Designing a minibinder against a Bacillus thuringiensis helix-turn-helix protein

The target is a helix-turn-helix domain-containing protein from Bacillus thuringiensis, possibly just one domain of it. The site is mostly helical, with a few loop residues, and mixes hydrophobic and charged side chains.

Target sequence: MNIYEKSHKLSDSEFKRLIGVQRDTFEEMLQILRKAYAYIHQSRGRKSKLLIEEMLFVTLKYLRQYPTMKELAFEYNVAESTIHRTITWVEDILIRSRKFTLPSRKALVQSNSSIEYV

Starting binder, 71 residues: DEEERRRVDIMRDTIRREAPGNRDMVDRFEDAYDDFMRAVDDGDPDLVRKYREAVGFYYLEFLDWYFQNRQ

In silico complex, binder last:
């Protein structure tokens, strides 16, 4: 059972304590990342070695607890460079967008439009 | 660690840009930010880790606020 499936066994308070954000916030972030990933792979061939939910868990853990990237690479059984690229990508989509070009939660639910990046 | 200083600077800039009217949230993050930068300048690895965890905690509190309030 992967870490995302395990997280469904947590209460909402346990989830917040372990992950650092509310479950609803995590799910909104995940939806945004899934849309961004689908858009990118519609146009490009590269696939991540991590599931998108794993990419988000890795990034939130790094932001909150600052483990080494080597520790994360060992935990997720991927190369350290994969961890670095993952964190960078998630941050670019969720955090570093200057205009927050990602649509609101309501817009994402009502529309399947792709999200553009710069 | 210059990469981590830059990453934390980006966090501060993001909070200032997106939550300017939430003075309590900005102040709490910036207190942790100041402690982190002081620890880095002093070269105290235990305090660097401690205050980086505080920075991370308040940044994730900001992310919760941001995604719940941008609807």
């Amino acid at each position: 059972m992967n870490i995302y499936e395990k997280s469904h066994k947590l209460s909402d308070s346990e989830f917040k304590r372990l992950i650092g954000v509310q479950r609803d916030t995590f799910e909104e972030m995940l939806q945004i990342l899934r849309k961004a990933y689908a858009y990118i792979h519609q146009s490009r061939g590269r696939k991540s070695k991590l599931l998108i939910e794993e990419m988000l868990f890795v990034t939130l853990k790094y932001l909150r607890q600052y483990p080494t990237m080597k520790e994360l690479a060992f935990e997720y059984n991927v190369a350290e460079s994969t961890i670095h690229r993952t964190i960078t990508w998630v941050e670019d989509i969720l955090i570093r967008s200057r205009k927050f070009t990602l649509p609101s939660r309501k817009a994402l639910v009502q529309s399947n439009s792709s999200i553009e990046y710069v | 660690d210059e990469e981590e200083r830059r990453r934390v600077d980006i966090m501060r800039d993001t909070i200032r840009r997106e939550a300017p009217g939430n003075r309590d949230m900005v102040d709490r993050f910036e207190d942790a930010y100041d402690d982190f930068m002081r620890a880095v300048d002093d070269g105290d690895p235990d305090l660097v880790r401690k205050y980086r965890e505080a920075v991370g905690f308040y940044y994730l509190e900001f992310l919760d606020w941001y995604f719940q309030n941008r609807q």

All structures and binding changes here are computed, and none has been confirmed by measurement. Each variant is built on the best design so far and compared with it. Mutations are always in the binder, and target residues are marked as such.

1. E3→D, L60→M and R70→H. E3 in helix 1 hydrogen-bonds to target H84, L60 in helix 3 rests against target G20, V21 and R64, and loop residue R70 bonds to the target P103 backbone. The predicted verdict is improved binding, so all three carry forward. M60 also reaches target L60 and L63, H70 hydrogen-bonds to target E28, and D3 gives up the histidine. Fuller hydrophobic contact may help, though no mutation is isolated.

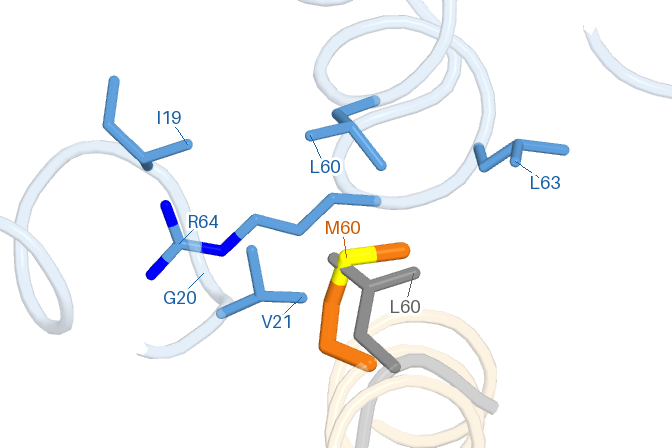
L60→M beside target G20, V21, L60, L63 and R64, with the old side chain gray, the new one orange and target residues blue. In every panel, a dashed line is a polar contact in that particular model; some don't hold up in repeat predictions, and the text doesn't count them.

2. G56→E, L63→F and N69→L, all in helix 3. G56 grazes target L63 and R64, L63 sits against target V21 and M29, and N69 has no lasting partner. Predicted affinity falls sharply, and no reliable binding arrangement emerges. Larger side chains at 56 and 63 may crowd the interface.

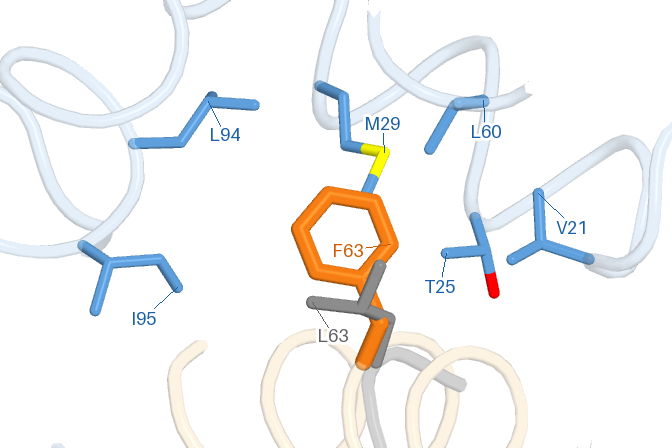
L63→F laid onto the earlier design's pose, near target V21, M29 and I95.

3. R17→Q, D64→N and F67→L. R17 lies near the like-charged target R98. D64 forms a salt bridge with target K16 and hydrogen-bonds to the target's Q22 backbone and T25, while F67 covers the target's T25, E28, M29, I32, L94 and I95. The model shows a large regression. The binder moves, and Q17 bonds to target K99. N64 keeps the hydrogen bonds without the salt bridge, and L67 retains only target T25 and M29. Both the lost charge and the smaller side chain probably hurt.

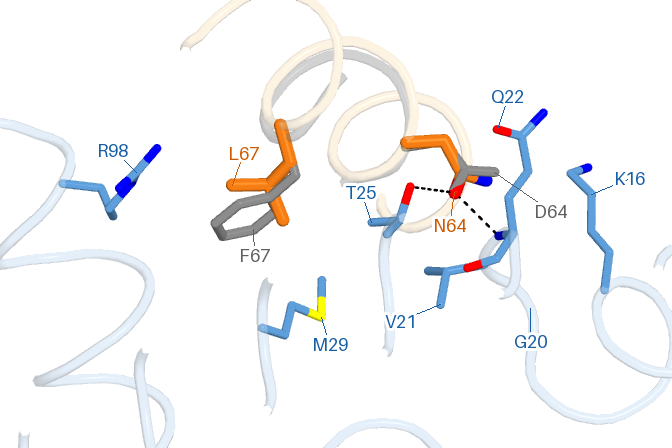
F67→L and D64→N with target K16, Q22, T25 and M29.

4. M11→I, Y59→K and D64→G. M11 and Y59 both lean on target L63, and D64 holds target K16, Q22 and T25. The predicted verdict is greatly reduced binding, with no dependable placement of the binder. Glycine removes the side chain and tends to loosen helices, while lysine likely suits a leucine neighbor poorly.

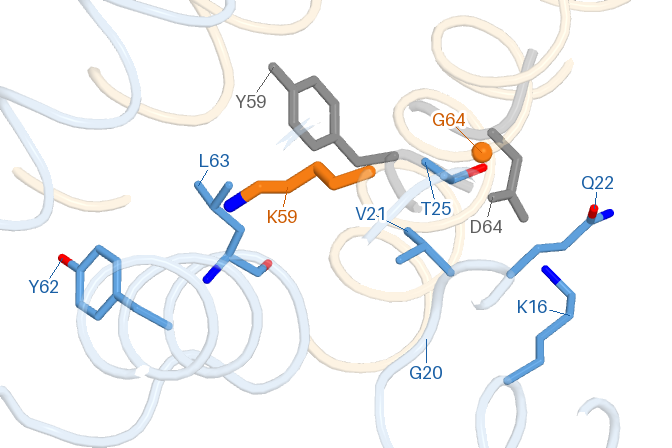
D64→G and Y59→K laid onto the earlier design's pose, near target K16, T25 and L63.

5. E18→L, Y59→W and D64→N. E18 pairs with target R98, Y59 touches target L63, and D64 pairs with target K16. The result is a steep predicted affinity loss, and the model cannot settle on a complex. Removing both acids from their basic partners is a plausible cause, as is tryptophan's bulk.

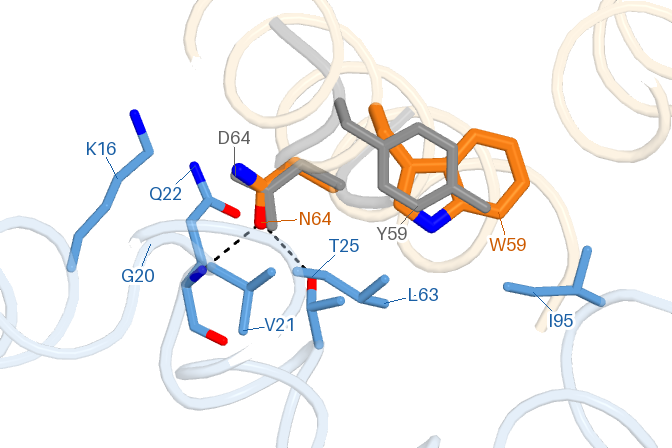
D64→N and Y59→W with target K16, Q22, T25 and L63.

6. M60→F, L63→I and Y66→L. M60 occupies the patch between target V21 and L63, L63 meets target V21 and M29, and Y66 meets target I95. This is a major predicted step back. The binder is displaced: F60 keeps methionine's partners, but I63 loses target V21, L66 turns to target R98, and E18's salt bridge breaks. Shape seems to matter as well as hydrophobicity.

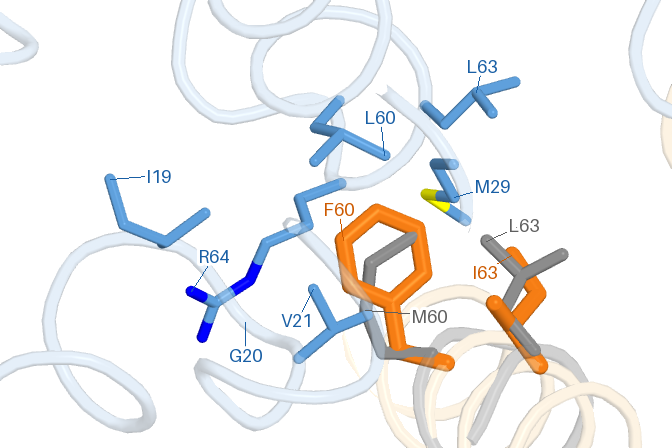
M60→F and L63→I with target V21, M29, L60, L63 and R64.

7. R52→I and D64→L. R52 in helix 3 hydrogen-bonds to the target L63 backbone and lies against target Y66, while D64 engages target K16, Q22 and T25. The computed verdict is much weaker binding, without a trustworthy complex. Neither new side chain can form hydrogen bonds, which likely leaves polar target groups unsatisfied.

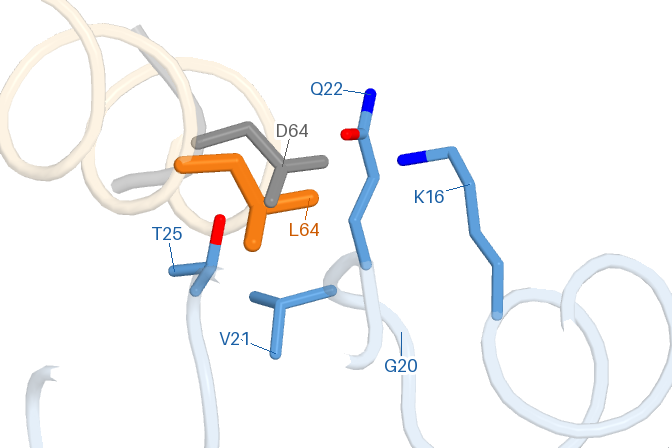
D64→L laid onto the earlier design's pose, near target K16, Q22 and T25.

8. R17→G and R52→E. R17 sits near target R98, and R52 bonds to the target L63 backbone. Predicted affinity drops heavily. G17 has no stable contact, and E52 still touches target Y66 but cannot donate the hydrogen bond. That loss, or glycine weakening helix 1, probably outweighs any relief of charge repulsion.

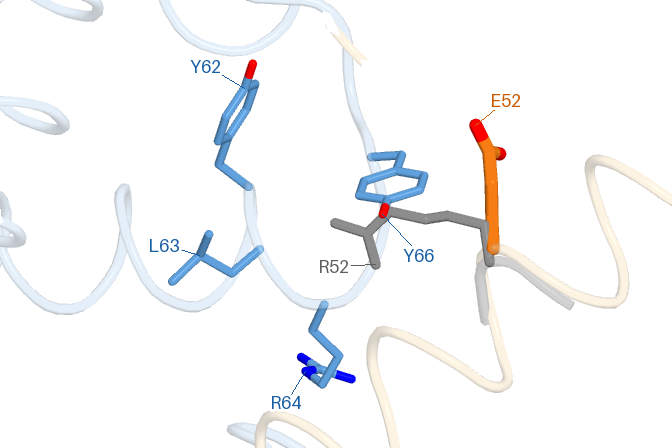
R52→E beside target L63, R64 and Y66.

9. L63→I, Y66→I and Q71→Y. L63 touches target V21 and M29, Y66 touches target I95, and terminal Q71 has no regular partner. The model shows a regression. I63 keeps leucine's partners, but the binder is repositioned, with I66 and Y71 against target R98. As in variant 6, losing the tyrosine's contact with target I95 may contribute.

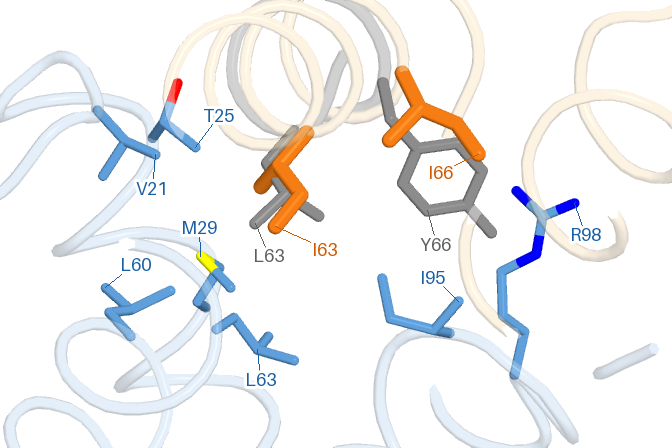
L63→I and Y66→I with target V21, M29, I95 and R98.

10. D3→E and E4→L. D3 only brushes target Y66, while E4 lies against that ring and makes a backbone hydrogen bond with the residue. The predicted verdict is improved binding, and both mutations are kept. E3 skims target Y62 and Y66, and L4 and R7 now rest on target Y66. Leucine is plausibly a better neighbor for an aromatic ring than glutamate.

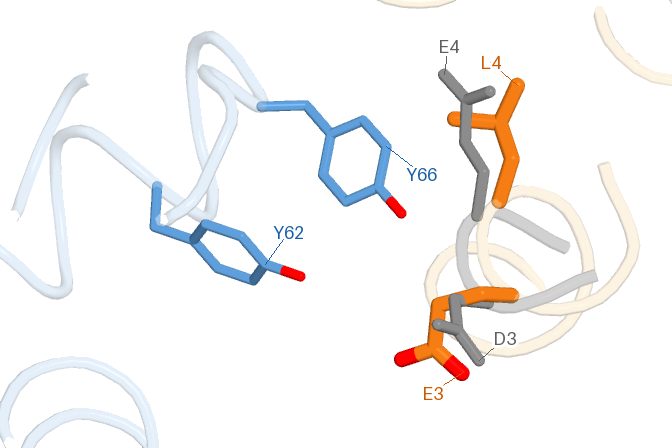
E4→L and D3→E beside target Y62 and Y66.

11. E3→R and R17→Q. E3 lightly contacts target Y62 and Y66, and R17 now just grazes target I95. Predicted affinity goes down. Neither new residue finds a lasting partner, and R52's bond to the target backbone disappears. The slight contacts at the mutated positions do little to explain this.

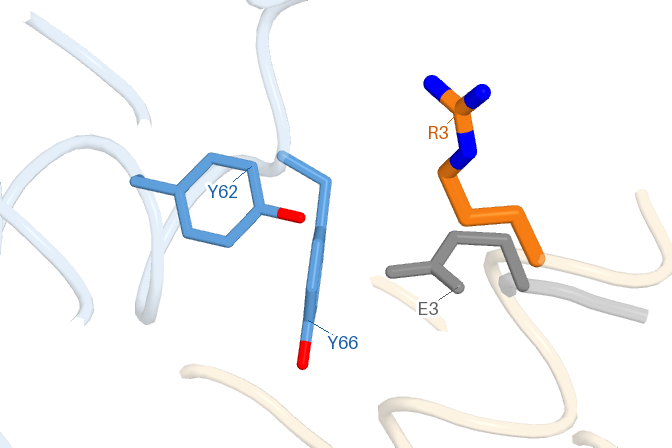
E3→R near target Y62 and Y66.

12. L4→V, D64→S and Q68→E. L4 lies on target Y66, D64 pairs with target K16, and both D64 and Q68 hydrogen-bond to target T25. The variant is predicted to fall far behind. V4 keeps its contact, but S64 and E68 hardly reach the target, and R52's backbone bond is lost. Serine is probably too short, and lacks the charge, to replace aspartate.

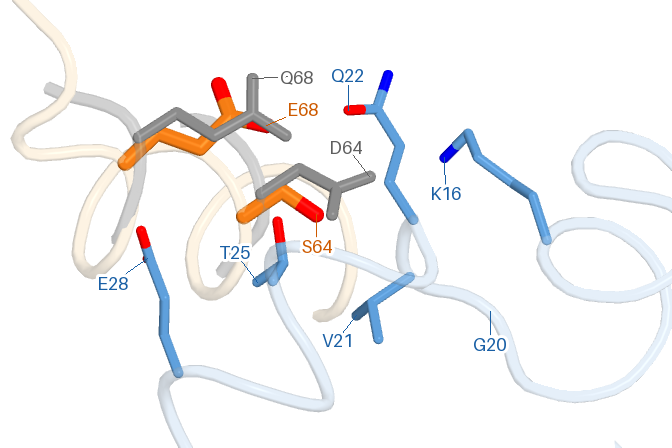
D64→S and Q68→E with target K16, Q22, T25 and E28.

13. L4→I, R52→N and Q68→E. L4 and R52 touch target Y66, R52 bonds to the target L63 backbone, and Q68 bonds to target T25. The predicted verdict is strongly reduced binding. I4 and N52 stay on the tyrosine, but both hydrogen bonds vanish. Asparagine likely lacks arginine's reach, and E68 may be repelled by target E28.

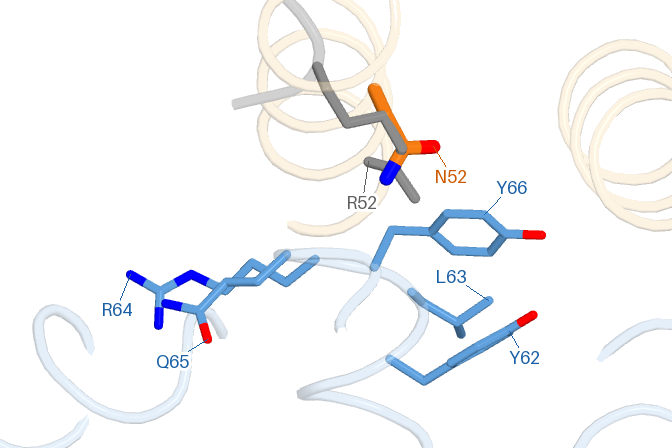
R52→N beside target L63, Q65 and Y66.

14. T14→F, E53→K and M60→L. T14 in helix 1 only skims target I95, E53 has no consistent partner, and M60 contacts target G20, V21, L63 and R64. Predicted affinity rises, and all three are adopted. F14 covers target L94 and I95, K53 meets target Q65, and L60 keeps methionine's partners. The binder resettles, with E3 and R7 hydrogen-bonding to target H84. Burying more hydrophobic surface under F14 is a likely contributor, though it is not tested alone.

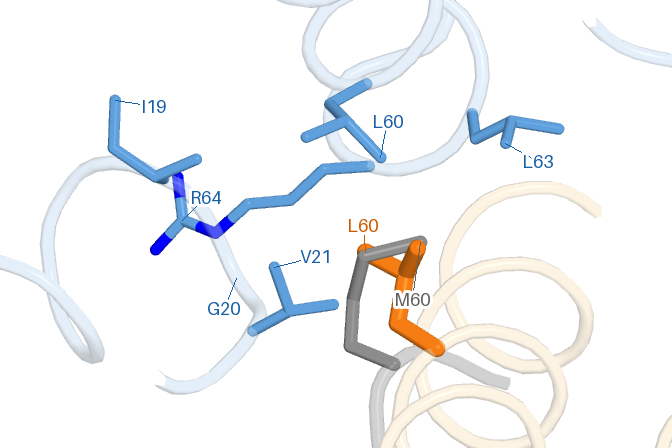
M60→L with target G20, V21, L63 and R64.

15. E3→K, L4→F and L63→M. E3 bonds to target H84, L4 touches target Y66, and L63 touches target M29. The model shows a severe regression. Each new residue keeps its neighbor, but the hydrogen bonds to target H84 are gone, as are R52's backbone bond and F14's contact with target L94. Charge reversal or added bulk may unseat helix 1.

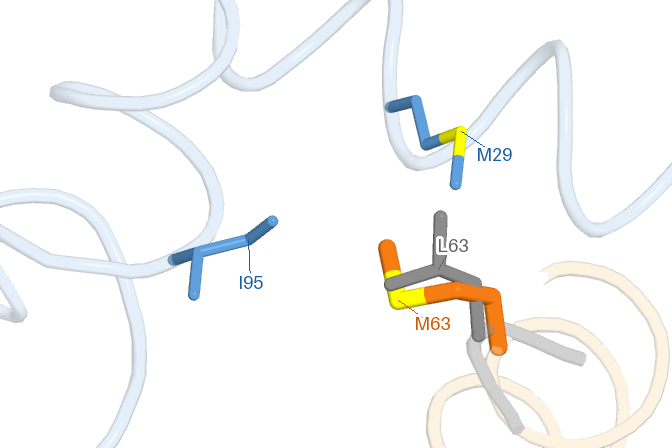
L63→M beside target M29 and I95.

16. L60→E and Q68→N. L60 spans target G20, V21, L63 and R64, while Q68 now only brushes target Q22 and T25. The computed verdict is much weaker binding. E60 gains a salt bridge with target R64 but leaves target L63, and N68 bonds to target Q22. The new polar contacts probably cannot repay the cost of placing a charge on a hydrophobic patch.

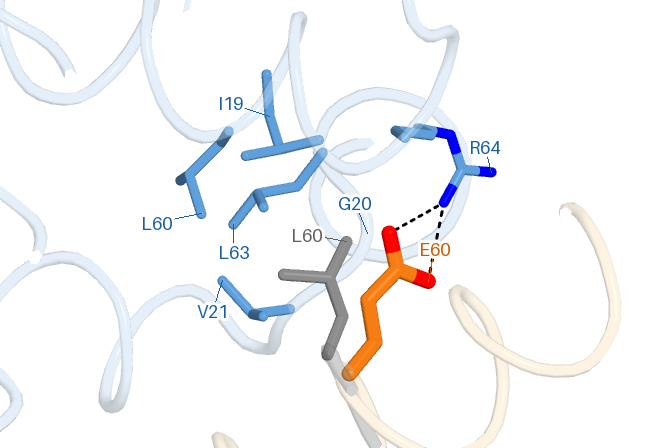
L60→E with target G20, V21, L63 and R64.

17. I10→D, F14→T and L60→F. I10 grazes target I95, F14 covers target L94 and I95, and L60 sits between target V21 and L63. The predicted affinity loss is large. D10 pairs with target R96 and F60 adds target L60, but T14 loses target L94, and R7 lets go of target H84 and T88. This fits a preference for the ring at 14 and, as in variant 6, against one at 60.

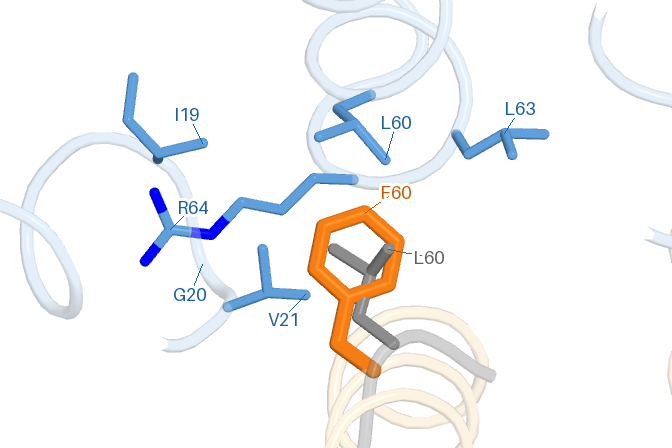
L60→F with target V21, L60, L63 and R64.

The best design overall is variant 14, with a confidently modelled interface and predicted binding far better than at the start. Positions 3 and 60 have reverted, leaving E4→L, T14→F, E53→K and R70→H as the net mutations.

Final binder: DEELRRRVDIMRDFIRREAPGNRDMVDRFEDAYDDFMRAVDDGDPDLVRKYRKAVGFYYLEFLDWYFQNHQ

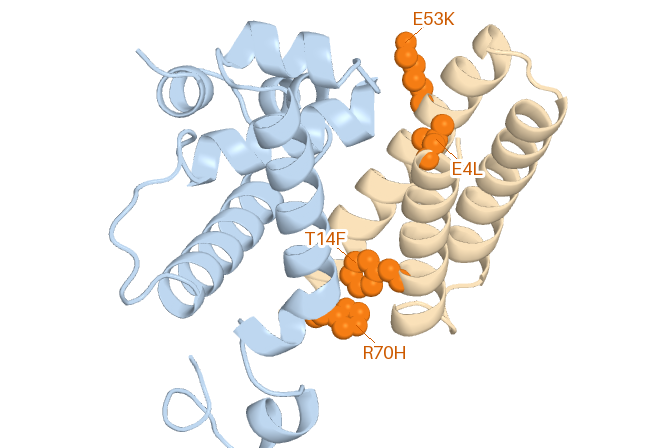
The final complex, with the target pale blue, the binder pale orange and side chains that differ from the start as orange spheres.

So what does this target want? Mutations always come in groups here, so preferences at single positions are inferences. The predictions favor a hydrophobic center on helix 3: leucine or methionine at 60 against target V21 and L63, Y59 on target L63, L63 on target M29, and F67 across target M29, I32 and L94. They also favor retaining the binder's Y66. Helix 1 extends this surface with L4 on target Y66 and F14 on target L94 and I95.

Around that center, the predictions favor aspartate at 64 for target K16, Q22 and T25, and arginine at 52 for the target L63 backbone. Every variant replacing either is predicted to be far worse. At the edges, E3 and R7 meet target H84, R7 pairs with target E91, E18 with target R98, and E61 with target K16.

The predictions argue against a neutral residue at 64, a shorter one at 52, a charge or ring at 60, a smaller side chain at 67, and a basic residue at 3.